Editing a minibinder for a DUF5615 domain-containing protein, candidate by candidate

The target is a DUF5615 domain-containing protein from Cyanophyceae.

Target sequence: MRILLDECAPRPLKRELADYEIRTVTEMGWSGKKNGALLRLMNQEGFTVLLTTDQNLRYQQNLEQMDVAVIVLIAPSNRLADLVPLIPGVRDVLRTITSGQVVEVGAEQNVGEVER

Starting binder: QKLLAKIKYYQNAVRFLKKYEKDPDYLAVYADEKRDDKEFKKKLKKSGYPKKSKKYNKFKKKLAKKYEYRYYRKAKRKLRQLQRQLRRLQQ

Co-folded model of the target and the binder:
Amino acid sequence: MRILLDECAPRPLKRELADYEIRTVTEMGWSGKKNGALLRLMNQEGFTVLLTTDQNLRYQQNLEQMDVAVIVLIAPSNRLADLVPLIPGVRDVLRTITSGQVVEVGAEQNVGEVER
Amino acid sequence: QKLLAKIKYYQNAVRFLKKYEKDPDYLAVYADEKRDDKEFKKKLKKSGYPKKSKKYNKFKKKLAKKYEYRYYRKAKRKLRQLQRQLRRLQQ
């Protein structure tokens, strides 16, 4: 299992998953690639899991064909402090996730909940 | 069930913020994420150190550590709030 970490996620996040084979989009030189191109590159390089903050990937239809599964992180922001609490849930999902799945990991957010 | 998920999230937040309170890589990212924050910028400017100097960078890290601790305290307060809410629902 090779995990690709989306470019919008803070780099130290991969440290919490260092027991997995994990690379960042930036590390691979794939910055700015659109989702279709990114999935093709993942398939070519043997990446099977995309770990992302991009919620638009919920609607991606060709994941099974690319042998890719997606974990979408749902947090108050893309800041490291807001994403790292999701890591235990990510680990739980990684044990069972299969090609073509899109799995959301997050604390459910109320629409009107805003920190003052 | 939503409440339990929020409690779990903040339990993890408290644990990781404590784990990272002295971690230089985490504090560097936290300082970078704060670069456009008005209060953080104001305190850096008041330091009087030249940008990119060793003293400026040391002060920036100290300041980031102070703000990280404030975030930790805020997460603990939120967790206690949510735990009180859960206890009320269980009565």
């Amino acid at each position: 299992m090779r995990i690709l970490l989306d470019e919008c996620a803070p780099r130290p996040l991969k440290r919490e998953l260092a027991d997995y084979e994990i690379r960042t989009v930036t590390e691979m030189g794939w910055s700015g690639k659109k989702n279709g191109a990114l999935l093709r590159l993942m398939n070519q390089e043997g990446f099977t899991v995309l770990l992302t903050t991009d919620q638009n990937l919920r609607y991606q239809q060709n994941l099974e064909q690319m042998d890719v599964a997606v974990i979408v992180l749902i947090a108050p922001s893309n800041r490291l402090a807001d994403l790292v609490p999701l890591i235990p849930g990510v680990r739980d999902v990684l044990r069972t996730i299969t090609s073509g799945q899109v799995v959301e990991v997050g604390a459910e957010q109320n629409v009107g909940e805003v920190e003052r | 069930q939503k409440l339990l998920a929020k409690i779990k999230y903040y339990q993890n937040a408290v644990r990781f913020l404590k784990k990272y309170e002295k971690d230089p890589d985490y504090l560097a990212v936290y300082a970078d994420e704060k670069r456009d924050d008005k209060e953080f910028k104001k305190k850096l400017k008041k330091s009087g150190y030249p940008k990119k100097s060793k003293k400026y960078n040391k002060f920036k890290k100290k300041l980031a550590k102070k703000y990280e601790y404030r975030y930790y305290r805020k997460a603990k307060r939120k967790l206690r709030q949510l735990q009180r809410q859960l206890r009320r629902l269980q009565q």

Every structure and every binding effect described here, however plausible, is a computed prediction and not a measurement.

1. In the event of K19→E and D23→F, affinity for the target will probably decrease, and by a large margin. In the starting binder, K19 on helix 1 forms a salt bridge with the target's E16, and D23, in the loop after that helix, forms one with the target's R15. The new pair gives no pose that can be trusted, so its contacts can't be read. The likely reason is charge: E19 would face an acid with an acid, and F23 has no charge to offer R15. The starting binder remains the parent sequence.

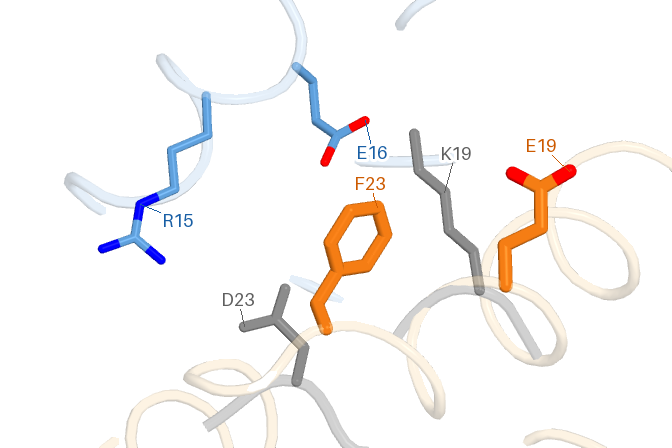
Close-up of K19→E and D23→F near target residues R15 and E16, with the old side chains in gray, the new ones in orange and the target's residues in blue. Throughout, dashed lines are the polar contacts of just the one model drawn; the text follows the consensus of the predictions, so the two can differ.

2. The target is predicted to associate with the A13→E, K74→R variant much less readily than with the parent sequence. A13 sits on helix 1 against the target's P85, while K74, on helix 4, has no steady contact with the target. The model is unsure where this variant docks. E13 probably hurts by bringing a charge to a spot that had a small nonpolar side chain beside a proline; K74→R keeps its positive charge. The parent sequence is unchanged.

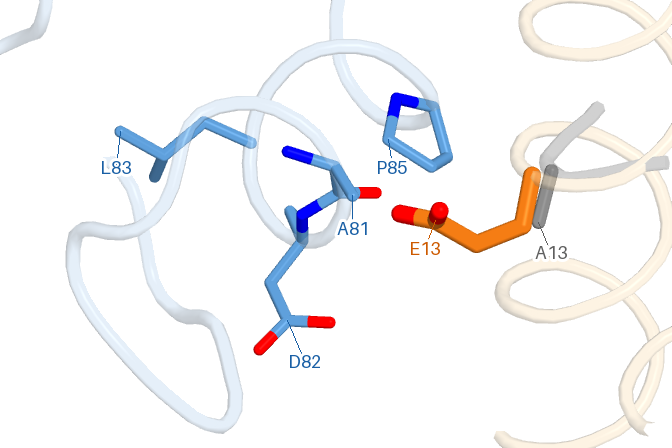
Close-up of A13→E, with the variant laid onto the parent's pose, near target residues A81, D82, L83 and P85.

3. With E33→D and K74→A in place, the target is predicted to be engaged worse than by the parent sequence, a plain loss but not a drastic one. E33, on helix 2, packs against the target's R79, and its side chain hydrogen-bonds to the backbone of L80. D33 keeps that hydrogen bond and touches L80, but no longer packs on R79, perhaps because its side chain is shorter. Two contacts also vanish elsewhere: F16 with the target's E16, and the salt bridge from D25 to R15. K74 touches nothing before or after. Neither edit is kept.

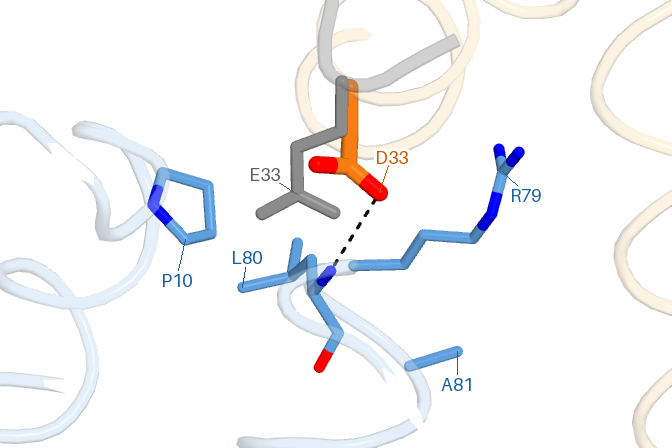
Close-up of E33→D, with the old binder laid onto the new pose, near target residues P10, R79, L80 and A81.

4. Carrying Y20→H and E33→A, the binder is predicted to bind far worse than the parent sequence. Y20, on helix 1, packs on the target's E16 and hydrogen-bonds to it; H20 only grazes that residue. A33 has no steady contact at all, plausibly because alanine is too small and nonpolar to replace glutamate's hydrogen bond. The whole pose shifts, so the binder's Y26 leaves L80 and D25 loses R15, while Y71 gains a hydrogen bond to the backbone of A81. The two edits can't be judged separately, and the parent stays.

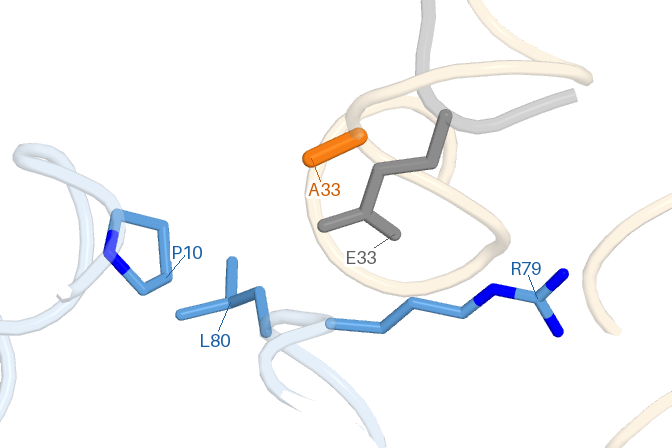
Close-up of E33→A near target residues P10, R79 and L80.

5. D23→Q, E33→I and K74→A together are predicted to weaken binding to the target severely. The parent's D23 has its salt bridge with the target's R15, and E33 has its contacts with R79 and L80. No reliable pose comes back for the triple variant. Both contacting positions lose a negative charge beside a target arginine, which probably matters, though the split between them is unknown. The edits are dropped.

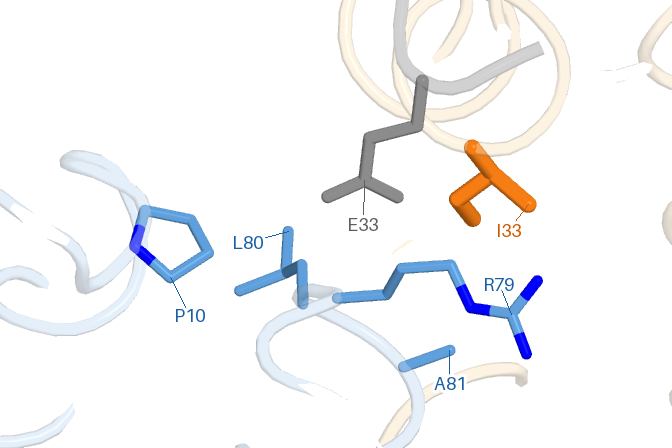
Close-up of E33→I, with the variant laid onto the parent's pose, near target residues P10, R79, L80 and A81.

6. With the parent sequence as the baseline, N12→D and R15→Q are predicted to lower affinity for the target sharply. N12, on helix 1, packs on the target's P85 and P88, and its side chain hydrogen-bonds to the backbone of P85. The binder's own R15 lies one helical turn or so along and makes only glancing contact with P88. The model can't place this variant confidently. D12 is close in size to asparagine but negatively charged, which may be what this spot tolerates poorly. The parent carries on as before.

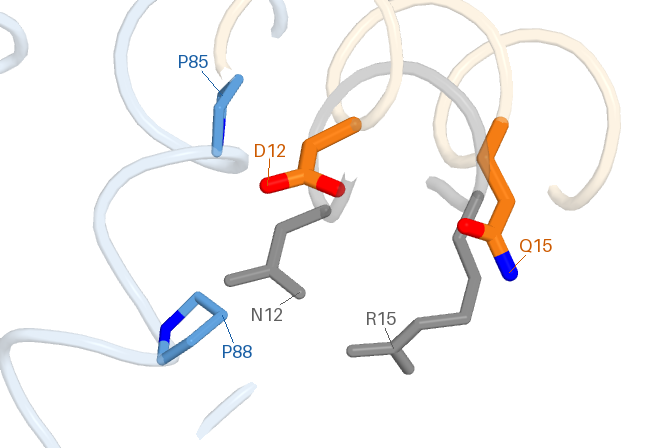
Close-up of N12→D and R15→Q near target residues P85 and P88.

7. In the event of L17→M, E33→H and K74→N, affinity for the target will probably decrease a great deal. H33 has no steady contact where E33 had held R79 and the backbone of L80, likely because it lacks glutamate's negative charge. L17, on helix 1, had little contact with the target's A81, and M17 has none that lasts. The binder gains contacts near its start, with A5 packing on the target's E108 and Q109 and K6 pairing backbone to backbone with A107, but F16 leaves E16. None of the three edits is carried forward.

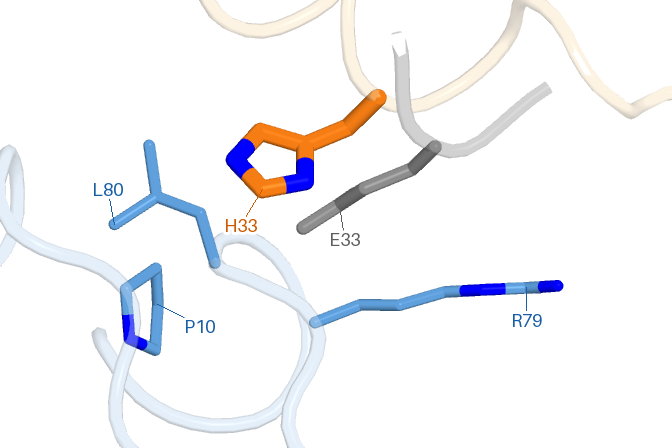
Close-up of E33→H near target residues P10, R79 and L80.

8. The target is predicted to associate with the Y9→R, N12→M variant far less readily than with the parent sequence. Y9, on helix 1, packs on the target's P85, L86 and A107, and its side chain hydrogen-bonds to the backbone of D82. N12 sits beside P85 and P88. With both replaced, the model settles on no dependable pose. R9 trades an aromatic ring for a charge among largely nonpolar neighbors, and M12 can't replace asparagine's side-chain hydrogen bond; either could be at fault. The parent is retained.

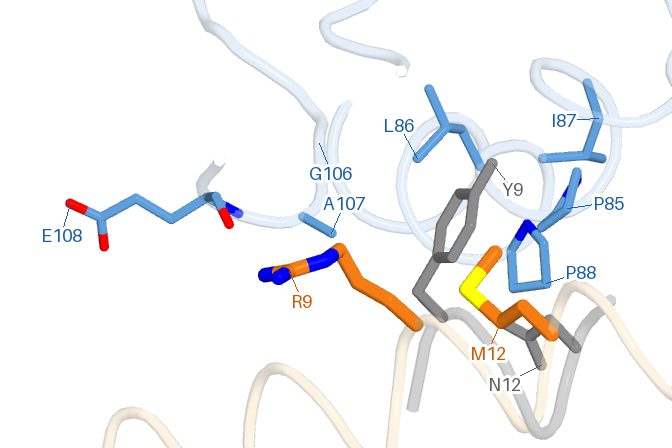
Close-up of Y9→R and N12→M, with the variant laid onto the parent's pose, near target residues P85, L86, I87, P88, G106, A107 and E108.

9. With A13→M and D36→K in place, the target is predicted to be engaged better than by the parent sequence. Position 13 packs on the target's P85 in both versions, and methionine's larger nonpolar side chain may simply cover more of it. Position 36, on helix 2, has no steady contact before or after, so any part it plays is not visible in the contacts. Both edits are carried forward, and this variant becomes the parent sequence.

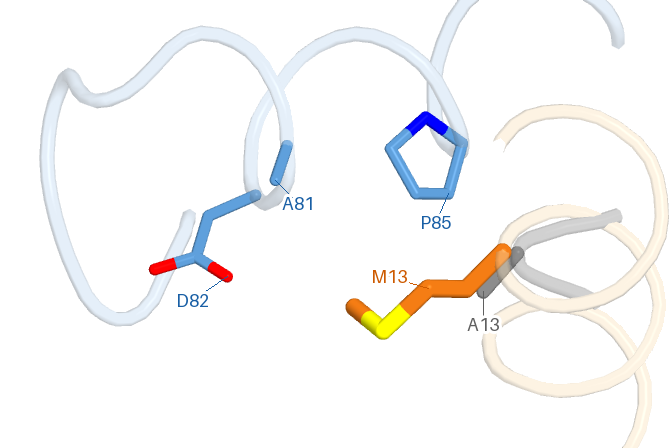
Close-up of A13→M near target residues A81, D82 and P85.

10. Carrying L4→K and Y20→L, the binder is predicted to bind worse than the parent sequence. Leucine can't form the hydrogen bond that Y20 makes with the target's E16, and L20 has no steady contact of its own. Nearby, F16 swaps E16, P85 and P88 for L80 and A81, while Y26 moves onto the target's R15. Position 4, on helix 1, touches nothing in either version. The parent, with M13 and K36, stands.

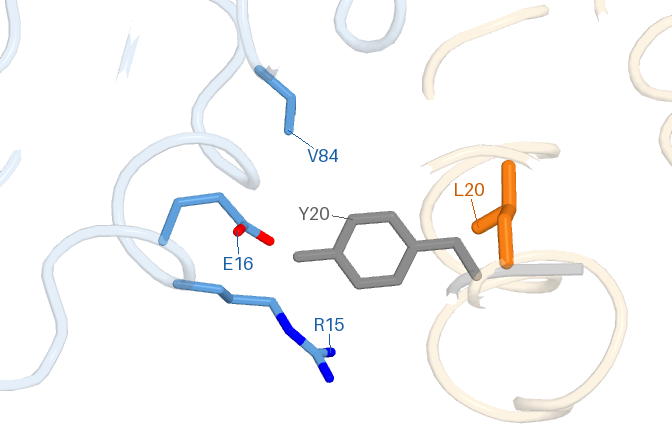
Close-up of Y20→L near target residues R15, E16 and V84.

11. R35→L and S53→T are predicted to strengthen binding to the target. Position 35 is on helix 2 and position 53 is in a loop, and neither has a steady contact with the target before or after the change. The contacts therefore don't explain the result, and nothing shows which edit matters. Both are kept, giving a new parent sequence.

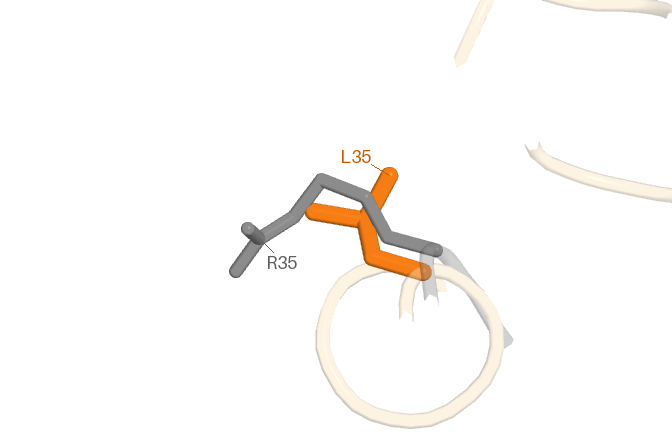
Close-up of R35→L, where no target residue is close enough to be drawn.

12. With the parent sequence as the baseline, F16→I and K34→Y are predicted to lower affinity for the target by a wide margin. F16, on helix 1, packs on the target's E16, V84, P85 and P88. K34, on helix 2, sits near R79, a positive charge close to another. Removing that clash might have been expected to help, yet no trustworthy pose emerges. The loss of phenylalanine's broad aromatic ring is the likelier cause, though the pair was not separated. The parent is unchanged.

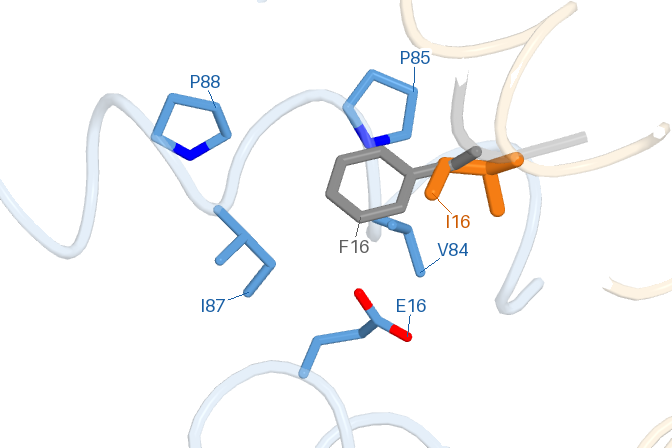
Close-up of F16→I near target residues E16, V84, P85, I87 and P88.

13. In the event of Y9→I and M13→I, affinity for the target will probably decrease heavily. Y9 still holds the backbone of D82 and packs on P85, L86 and A107, while M13 packs on P85. The docked position of the double variant is too uncertain to interpret. Isoleucine is nonpolar but has neither the ring nor the hydrogen bond of tyrosine, which probably counts at position 9; the share due to I13 is unclear. Both edits are discarded.

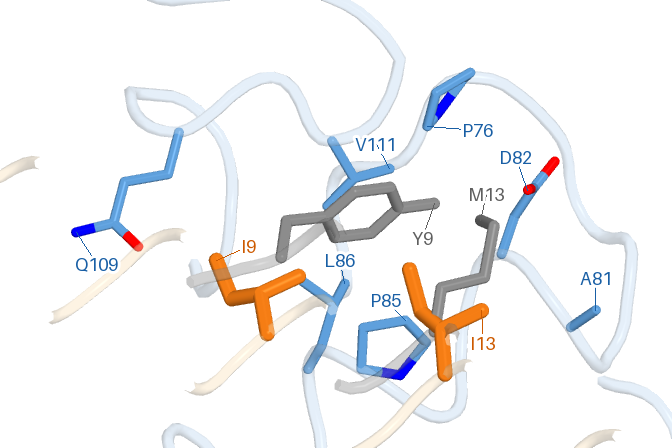
Close-up of Y9→I and M13→I near target residues P76, A81, D82, P85, L86, Q109 and V111.

14. The target is predicted to associate with the K6→R, Y9→M, K34→D variant much less readily than with the parent sequence. K6, on helix 1, packs on the target's E108 and forms a salt bridge with it, and arginine would keep that charge. D34 would put a negative charge near R79 in place of a positive one. Neither looks harmful on charge alone, so the loss of Y9's ring and hydrogen bond is the more likely problem, but with no confident pose this stays a guess. The parent remains.

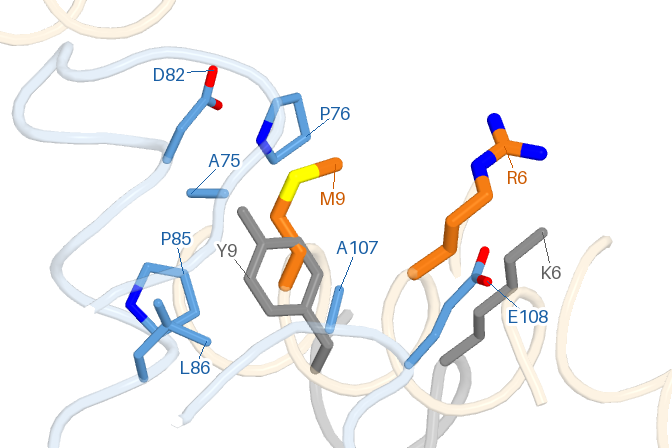
Close-up of K6→R and Y9→M, with the variant laid onto the parent's pose, near target residues A75, P76, D82, P85, L86, A107 and E108.

15. With Y20→L, V29→Y and Y72→K in place, the target is predicted to be engaged better than by the parent sequence. L20 again gives up the contacts with E16. On helix 2, V29 packs on the target's P12 and L80, and Y29 keeps both and adds P10, plausibly because tyrosine is larger and aromatic. F16 moves onto L80 and A81, and Y26 gains P12. Position 72, on helix 4, has no steady contact either way. The gain belongs to the set, not to any one edit. All three are carried forward in a new parent sequence.

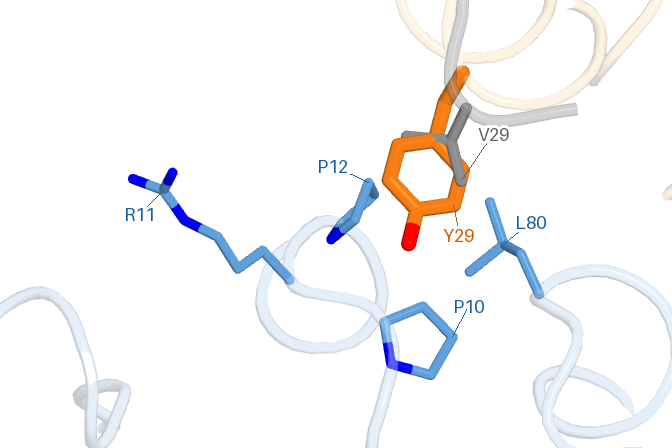
Close-up of V29→Y near target residues P10, R11, P12 and L80.

16. Carrying M13→A and D23→N, the binder is predicted to bind far worse than the parent sequence. A13 still packs on P85, though with less side chain to do it. N23 has no steady contact, and being uncharged it can't keep the salt bridge with the target's R15. A new salt bridge from K74 to the target's E115 doesn't appear to compensate. Both edits are dropped.

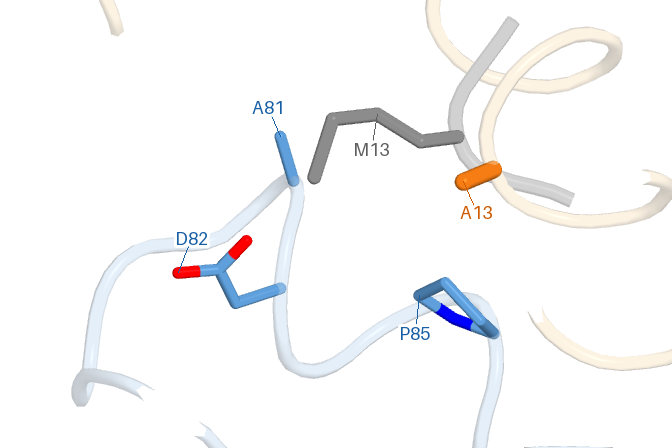
Close-up of M13→A near target residues A81, D82 and P85.

17. Y9→I and Y71→W are predicted to weaken binding to the target greatly. I9 packs on A107 and V111, but the contacts with D82, P85 and L86 are gone. On helix 4, Y71 had hydrogen-bonded to D82; W71 packs on A81 and R116 instead. The pose shifts, bringing new contacts for K6, Y10 and N12 with the target's E113, V114 and P88. Losing two tyrosine hydrogen bonds to D82 probably costs more than these return. The parent sequence stays as it was.

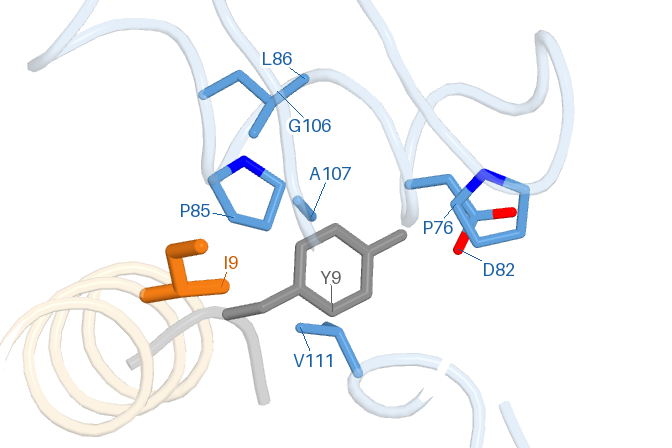
Close-up of Y9→I near target residues P76, D82, P85, L86, G106, A107 and V111.

The overall best is the design reached with candidate 15, predicted to bind far better than the starting binder. It carries A13→M, Y20→L, V29→Y, R35→L, D36→K, S53→T and Y72→K.

Final binder: QKLLAKIKYYQNMVRFLKKLEKDPDYLAYYADEKLKDKEFKKKLKKSGYPKKTKKYNKFKKKLAKKYEYRYKRKAKRKLRQLQRQLRRLQQ

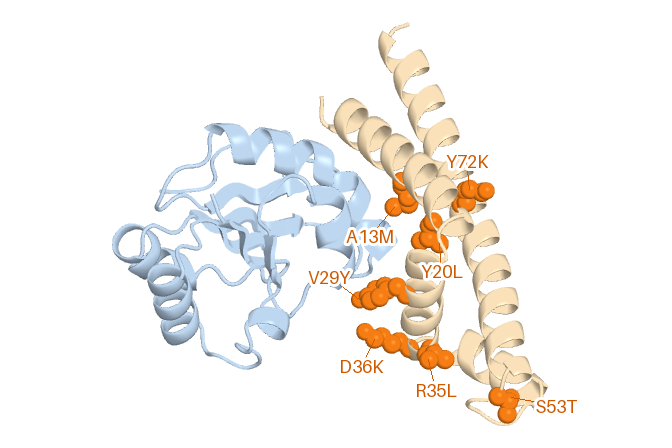
The whole final complex, with the target in pale blue, the binder in pale orange and the side chains that differ from the start shown as orange spheres.

What does this target want from a binder? The predictions favor a helix 1 that sets a mostly nonpolar face against P85 and its neighbors. Position 9 does best as tyrosine: arginine, methionine and isoleucine all came with large predicted losses, always alongside other edits. Position 12 favors asparagine, whose side chain reaches the backbone of P85, over aspartate or methionine. Position 13 seems to suit methionine, and glutamate looks like one to avoid. Position 16 favors phenylalanine, though only isoleucine was tried in its place.

Around that face, the predictions favor matched charges. A lysine at 19 answers the target's E16, an aspartate at 23 answers R15, and a glutamate at 33 sits by R79 while holding the backbone of L80. Phenylalanine, glutamine and asparagine at 23 all fared badly, as did alanine, isoleucine and histidine at 33; aspartate there cost less. Every one of these was tested in company, so the pattern is stronger than any single case.

On helix 2, a large aromatic at position 29 appears to suit the patch formed by P10, P12 and L80. Leucine at position 20 depends on its setting, since it appears in both a weaker and a stronger candidate. Finally, the edits at 35 and 53 are a reminder that a predicted gain can come from positions that never touch the target, for reasons the contacts don't reveal.